Student: The target is a bacterial PD(D/E)XK endonuclease domain-containing protein.

Target sequence: MNAIDASTMTGAAGEHLVMSRLLSRGYIAALAPQGVPNFDIVVTSVDGTQLCAFQVKTRWDKGSDGGWHMRQKHEELTNPRIFYCFVDLGKHASNAAEIYVIPSPIVANVIRTSHATWLSNPGARGQKRNDSNIRRLLPDYTKLMGPQTPYVAGWLNRYHENWDQIASITQPAPQLEERT

Starting minibinder: SIKEIAKKLLKTLQKIFQTGDKEKIKEAQKILTEIMSELESVDNKEEAKKIYKKYIKKLEKLLNRQ

This is the structural model for those sequences.
Amino acid sequence: MNAIDASTMTGAAGEHLVMSRLLSRGYIAALAPQGVPNFDIVVTSVDGTQLCAFQVKTRWDKGSDGGWHMRQKHEELTNPRIFYCFVDLGKHASNAAEIYVIPSPIVANVIRTSHATWLSNPGARGQKRNDSNIRRLLPDYTKLMGPQTPYVAGWLNRYHENWDQIASITQPAPQLEERT
Amino acid sequence: SIKEIAKKLLKTLQKIFQTGDKEKIKEAQKILTEIMSELESVDNKEEAKKIYKKYIKKLEKLLNRQ
């Protein structure tokens, strides 16, 4: 008899939490089976005029840099109708979870540029960096990228529970617009 | 009616996911990316409906492929 490992349960918890947020807001959503790459949830707006996809990244707040695991392939995902939901479950199941809804183009840029900076710098103990497919989405990049980075502590706050971005993706680039 | 069409799209996707067929699931995700890309240039409900209807047919063909 095989047991579900802790990382599988963590991912499922985050996915269902995001589903709960979407459904309670009136979105029609479908959850993909686990192990399927690239998209965990597909959602339409309440009125059905918008289609978005979400990839959910979930962590517990323990023993880490405060960030989420990412891969090099996520640098290539730049569709503005695809979002990440970064879920921090906190230290205990009784904690209120934090969810950050971030457009994939922003995430792609953040992980590409931060990885390039990380690769060019020696580690905390002076160790040489070896390139890999591993990326990190951090709540604070100041130590890695310096204080001039736009990704300082608190940069995630604008994405906190920001589900309204789904509605705004129906507004194309500026052109002759109807106002009402 | 666009809400019902969008719901049909999602139900068709759900059926494909439920097959457990990894190649069909991978193709369905690629189709989703195509739908999203086409919607980027759309500015009204009637064009969105046409896109949804086109891709529902494509997804149904994928679901029923042997």
């Amino acid at each position: 008899m095989n047991a579900i490992d802790a990382s599988t349960m963590t991912g499922a918890a985050g996915e269902h939490l995001v589903m709960s947020r979407l459904l309670s807001r009136g979105y029609i959503a479908a959850l993909a089976p686990q192990g399927v790459p690239n998209f965990d949830i597909v959602v339409t707006s309440v009125d059905g005029t918008q289609l978005c996809a979400f990839q959910v990244k979930t962590r517990w707040d323990k023993g880490s840099d405060g960030g989420w695991h990412m891969r090099q392939k996520h640098e290539e995902l730049t569709n503005p109708r695809i979002f990440y939901c970064f879920v921090d479950l906190g230290k205990h199941a009784s904690n209120a979870a934090e969810i950050y809804v971030i457009p994939s183009p922003i995430v792609a840029n953040v992980i590409r540029t931060s990885h390039a900076t990380w690769l060019s710098n020696p580690g905390a103990r002076g160790q040489k960096r070896n390139d890999s497919n591993i990326r990190r989405l951090l709540p604070d990049y100041t130590k890695l990228m310096g204080p001039q980075t736009p990704y300082v502590a608190g940069w995630l706050n604008r994405y906190h529970e920001n589900w309204d971005q789904i509605a705004s993706i129906t507004q194309p680039a500026p052109q002759l617009e109807e106002r009402t | 009616s666009i809400k019902e069409i969008a719901k049909k799209l999602l139900k068709t996707l759900q059926k494909i996911f439920q097959t457990g067929d990894k190649e069909k699931i991978k193709e369905a995700q690629k189709i989703l990316t195509e739908i999203m890309s086409e919607l980027e240039s759309v500015d009204n409900k009637e064009e969105a409906k046409k896109i949804y209807k086109k891709y529902i047919k494509k997804l149904e063909k994928l679901l029923n492929r042997q």

Every structure and outcome here is computed, with no experimental confirmation.

The first step mutates the binder's second helix: T to Y at position 33, M to Y at position 36 and E to Y at position 40. M36 rests against the target's C52, A53 and R81, while T33 grazes its N79 and E40 its R81. What happens to binding?

Tutor: It likely goes down sharply, so the starting design remains the reference, our best so far. The variant has no reliable predicted placement. Three bulky rings may crowd the interface, but this step cannot apportion the blame.

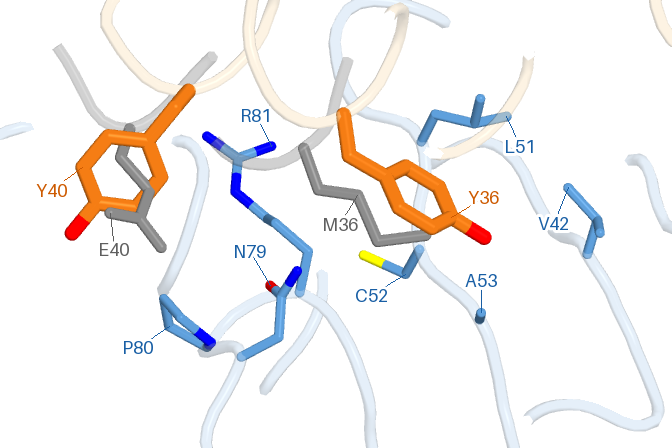
M to Y at position 36 and E to Y at position 40, with old side chains gray, new ones orange and target residues, including C52, A53 and R81, blue. Only one of the repeated predictions is pictured each time, with dashes for its possible hydrogen bonds; the description keeps to bonds found in a majority of the models.

Student: What consequence does M to Y at position 36 have alone, replacing the methionine against target C52, A53 and R81?

Tutor: Predicted binding becomes weaker, and the reference stands. Again the binder cannot be placed with confidence. A rigid ring probably fits poorly where a flexible methionine can settle.

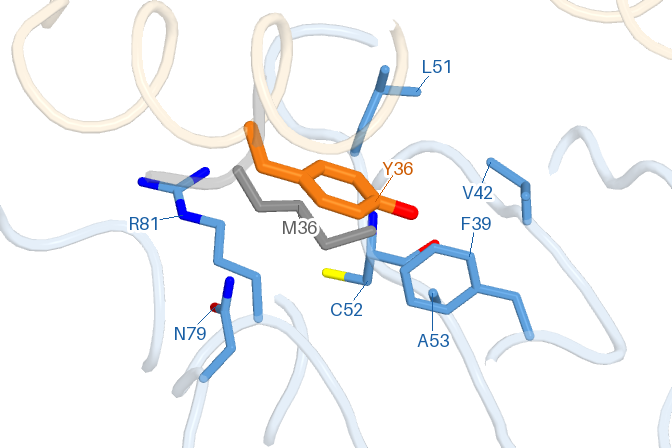
M to Y at position 36, near target C52, A53 and R81.

Student: True or false: E to N at position 40, where glutamate only brushes target R81, would cost some binding.

Tutor: False; predicted binding rises greatly, and this becomes the reference. N40 hydrogen-bonds to target R81. Binder F17, I25 and M36 gain contacts with target L31, P33 and F39 respectively, while binder K3 leaves target I28. Glutamate looks like arginine's natural partner, but the shorter amide may offer better geometry.

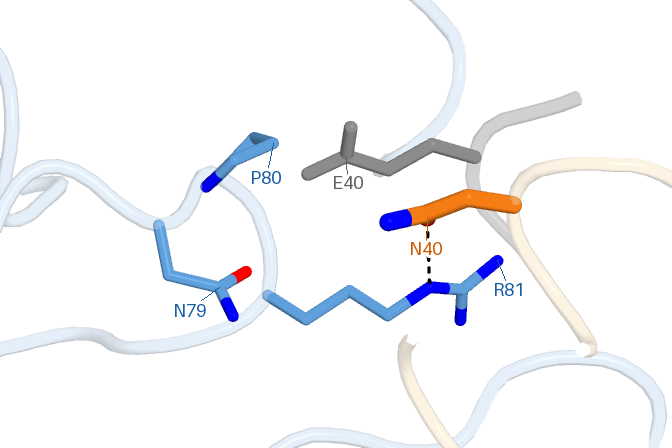
E to N at position 40, beside target N79, P80 and R81.

Student: Binder I2, in the first helix, lies against the target's loop residues G48 and T49. What happens with I to L at position 2?

Tutor: Binding likely goes down, so isoleucine stays. L2 only skims target D47 and G48, and binder A6 loses target T44, though other contacts form. Isoleucine's branch near the backbone may fit this loop better.

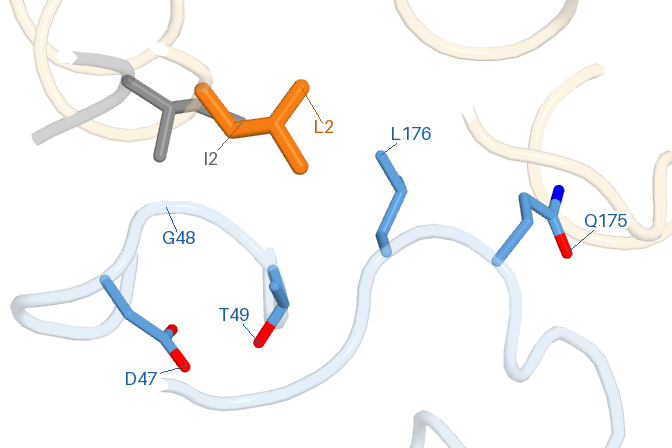
I to L at position 2, near target D47, G48 and T49.

Student: Binder Q29, in the second helix, hydrogen-bonds to the backbone of target P37 and F39. What consequence does Q to Y at position 29 have?

Tutor: Essentially none for predicted binding, so the reference holds. Tyrosine keeps a bond to target F39 and lies against A32, V36 and F39, perhaps offsetting the lost bond to P37 and binder M36's lost contacts with target L51 and I82.

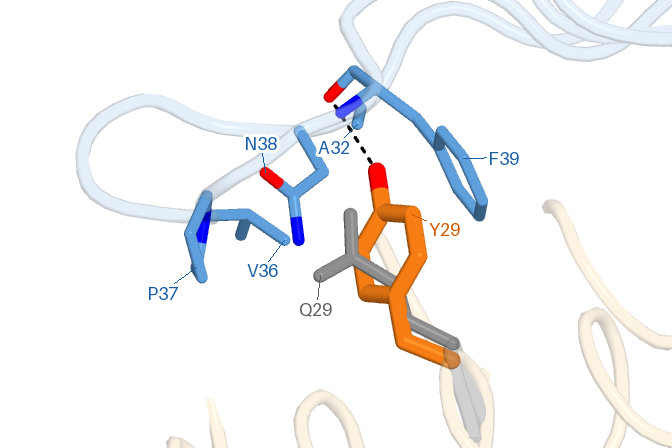
Q to Y at position 29, with target A32, V36, P37 and F39.

Student: The next step combines L to I at position 10, Q to A at position 29 and M to L at position 36. On the target, first-helix L10 touches I28, A29, V42 and T44; Q29 makes those backbone bonds; and M36 touches F39, L51, C52, R81 and I82. True or false: this would cost binding.

Tutor: False; it gains predicted binding, and all three mutations enter the reference. I10 trades target A29 for V43 and L51. Binder A29 touches target F39 without the hydrogen bonds, and L36 keeps methionine's partners except F39. Binder N40 also gains a bond to target N79. Branched hydrophobic side chains may seat better on the target's strands, but no mutation can be credited individually.

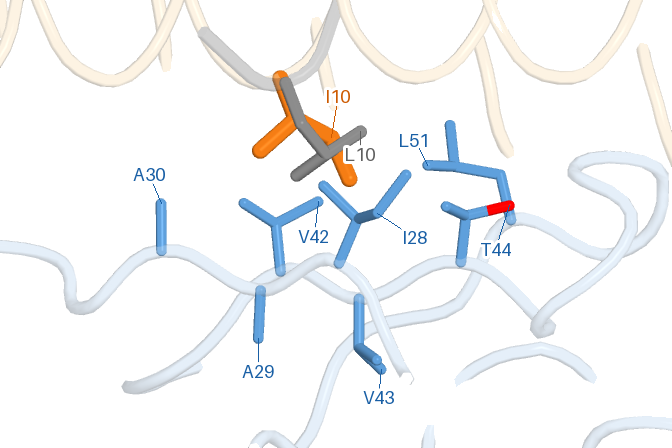
L to I at position 10, among target I28, V42, V43, T44 and L51.

Student: Binder I2 now rests on target T49. What happens with I to R at position 2?

Tutor: Binding likely drops, and the mutation is discarded. Arginine hardly reaches target G48 and T49, and binder K45 loses its contact with T49. As with leucine, the problem may be losing isoleucine's snug shape.

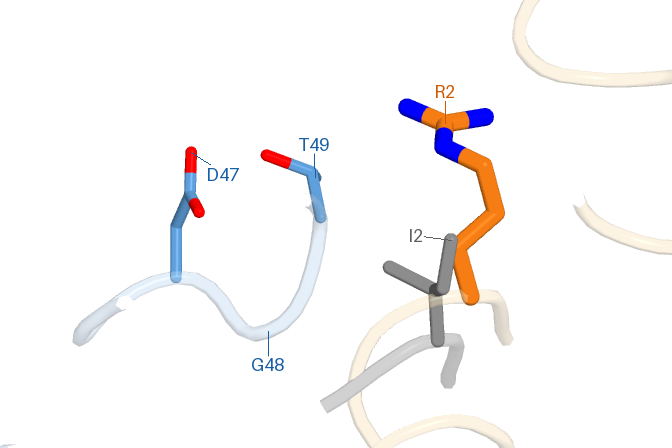
I to R at position 2, near target D47, G48 and T49.

Student: Binder L32, in the second helix, sits against target F39 and V42. What consequence does L to M at position 32 have?

Tutor: Modelled binding is about unchanged, so leucine remains. Methionine keeps both partners and adds target L51, while binder L13 loses target V42. This hydrophobic patch seems to accept either shape.

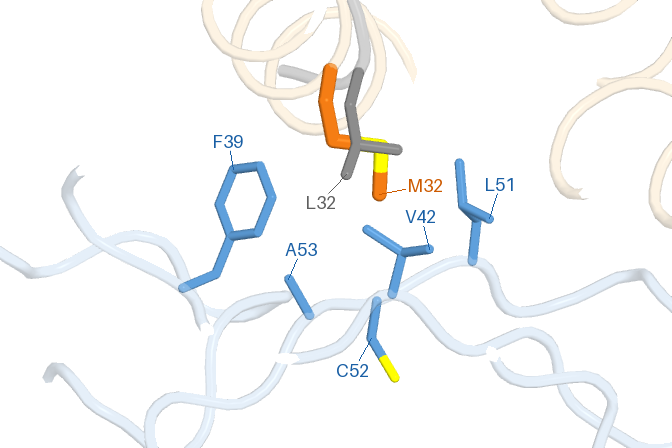
L to M at position 32, with target F39, V42 and L51.

Student: Binder I10 touches target I28, V42, V43, T44 and L51. True or false: I to V at position 10 would cost binding.

Tutor: False; predicted binding is retained, though the reference keeps isoleucine. The smaller valine meets target I28, A29 and V42, which suggests that covering I28 and V42 matters more than reaching farther.

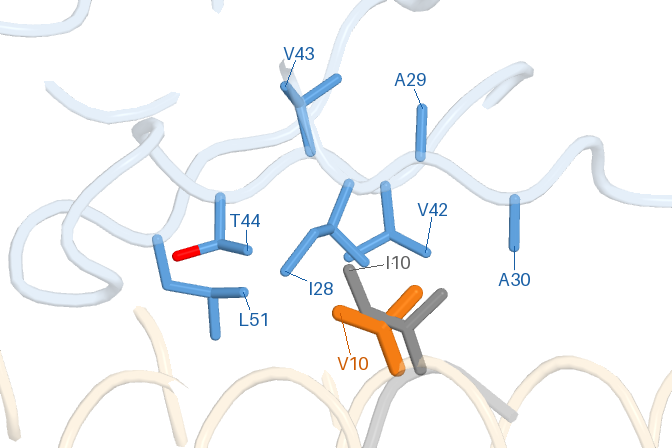
I to V at position 10, with target I28, A29 and V42.

Student: Binder S37, in the second helix, just grazes target N79. What happens with S to D at position 37?

Tutor: Binding likely goes up, making this the reference. Aspartate hydrogen-bonds to target N79, plausibly because its carboxylate reaches an amide that serine is too short to engage. Meanwhile binder I10 gains target A29, and binder L36 loses target C52.

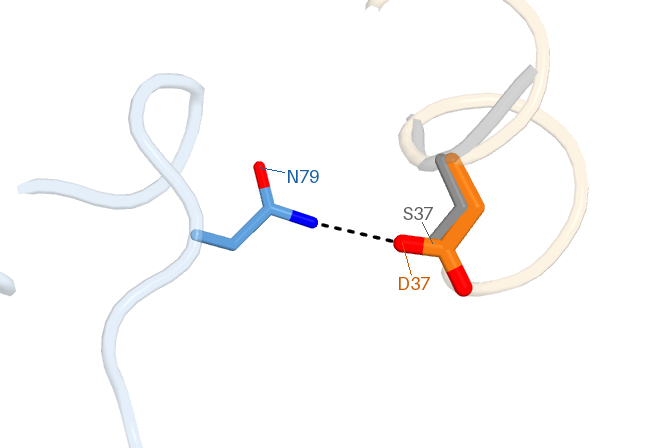
S to D at position 37, beside target N79.

Student: Binder N40 hydrogen-bonds to target N79 and R81 and nestles against P80 and R81. What consequence does N to M at position 40 have?

Tutor: Binding is predicted to weaken, so asparagine stays. Methionine touches target N79 and P80, but the hydrogen bonds and the R81 contact vanish. This loop appears to need a well-placed polar group.

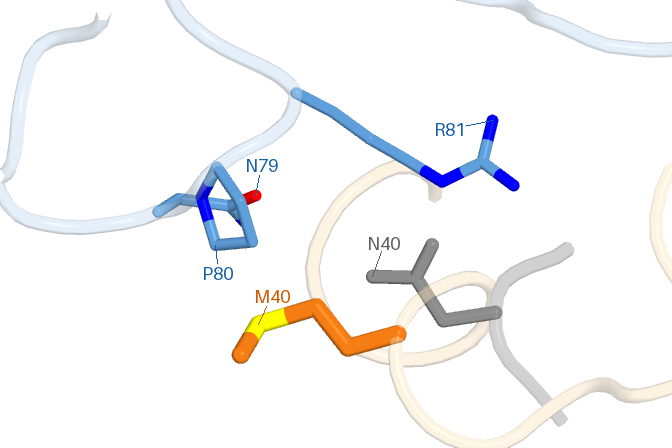
N to M at position 40, beside target N79, P80 and R81.

Student: Now take A to I at position 6, L to I at position 32 and Y to I at position 52. First-helix A6 touches target T44 and G48, and L32 touches target F39 and V42. Third-helix Y52 leans on target L51 and hydrogen-bonds to the G48 backbone. True or false: this would cost binding.

Tutor: True, predicted binding falls, and the reference is unchanged. I6 meets target T44 and T49, I32 keeps leucine's partners, and I52 makes no lasting contact. Binder L39 also loses its backbone bond to target R81. Removing tyrosine's ring and hydroxyl is a plausible cause, but the other mutations may contribute.

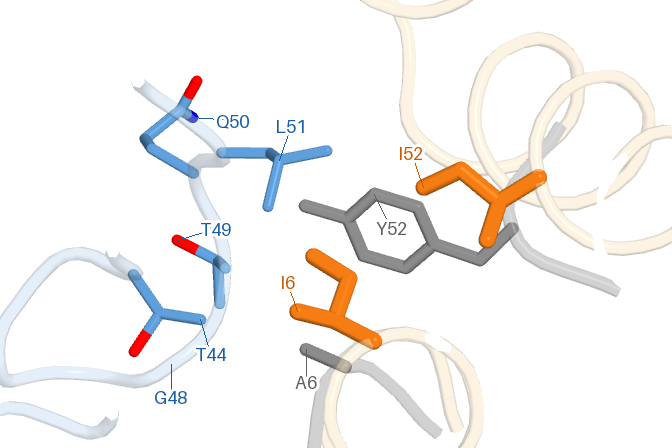
A to I at position 6 and Y to I at position 52, with target T44, G48, T49 and L51.

Student: Binder K61, in the third helix, has no persistent contact with the target. What happens with K to E at position 61?

Tutor: Binding likely stays put, and lysine is kept. Glutamate finds no partner either, so the site is probably too remote for charge reversal to matter.

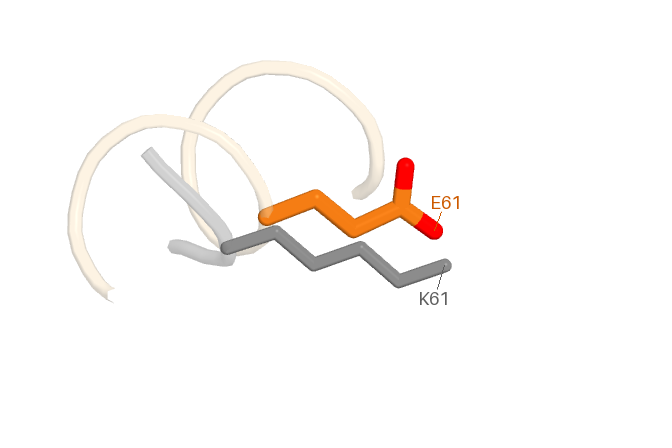
K to E at position 61, with no target residue close enough to draw.

Student: Binder I25, in the second helix, touches target P33. What consequence does I to V at position 25 have?

Tutor: Little or none for expected binding, so the reference stands. Valine still reaches that proline, suggesting that isoleucine's extra carbon is dispensable.

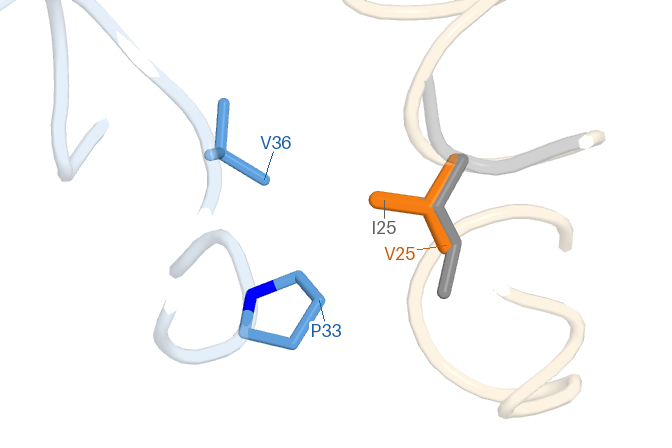
I to V at position 25, near target P33 and V36.

Student: Consider L to I at position 13, N to W at position 40 and K to Y at position 45. First-helix L13 touches target V42, N40 bonds to target N79 and R81, and third-helix K45 touches target T49. True or false: this would cost binding.

Tutor: True, some predicted binding is lost, and none is kept. I13 only brushes target V42. W40 lies against target N79 and P80 without asparagine's hydrogen bonds, while Y45 keeps target T49 and adds I169 and T170. The earlier methionine result makes losing N40 a likely cause, though this step does not isolate it.

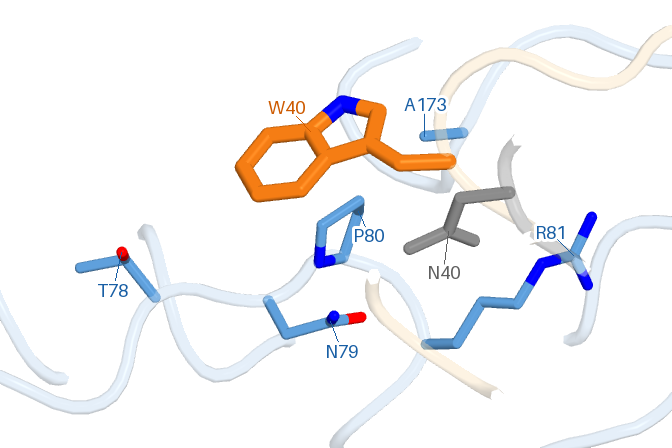
N to W at position 40, near target N79, P80 and R81.

Student: Which design is best overall?

Tutor: The current reference, predicted to bind far better than the start. It carries L to I at position 10, Q to A at position 29, M to L at position 36, S to D at position 37 and E to N at position 40.

Final sequence: SIKEIAKKLIKTLQKIFQTGDKEKIKEAAKILTEILDELNSVDNKEEAKKIYKKYIKKLEKLLNRQ

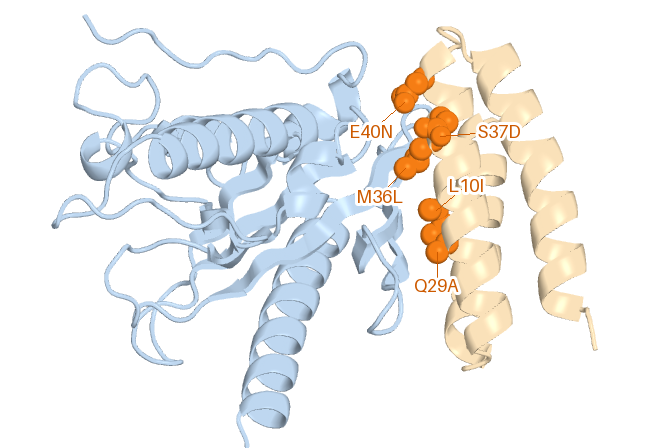
The final complex, with the target pale blue, the binder pale orange and side chains that differ from the start as orange spheres.

Student: What does this target want from a binder?

Tutor: The predictions favor aliphatic side chains over the target's strand residues I28, F39, V42, L51 and I82: isoleucine or valine at binder position 10, leucine or methionine at 32, and leucine or methionine at 36. At the target's N79 to R81 loop, they favor short hydrogen-bonding groups, aspartate at binder position 37 and especially asparagine at 40. Beside target G48 and T49, they favor keeping binder I2 and probably Y52. Binder positions 25, 29 and 61 appear more forgiving.

They argue against tyrosine at 36, leucine or arginine at 2, and large hydrophobic side chains that give up the hydrogen bonds at 40.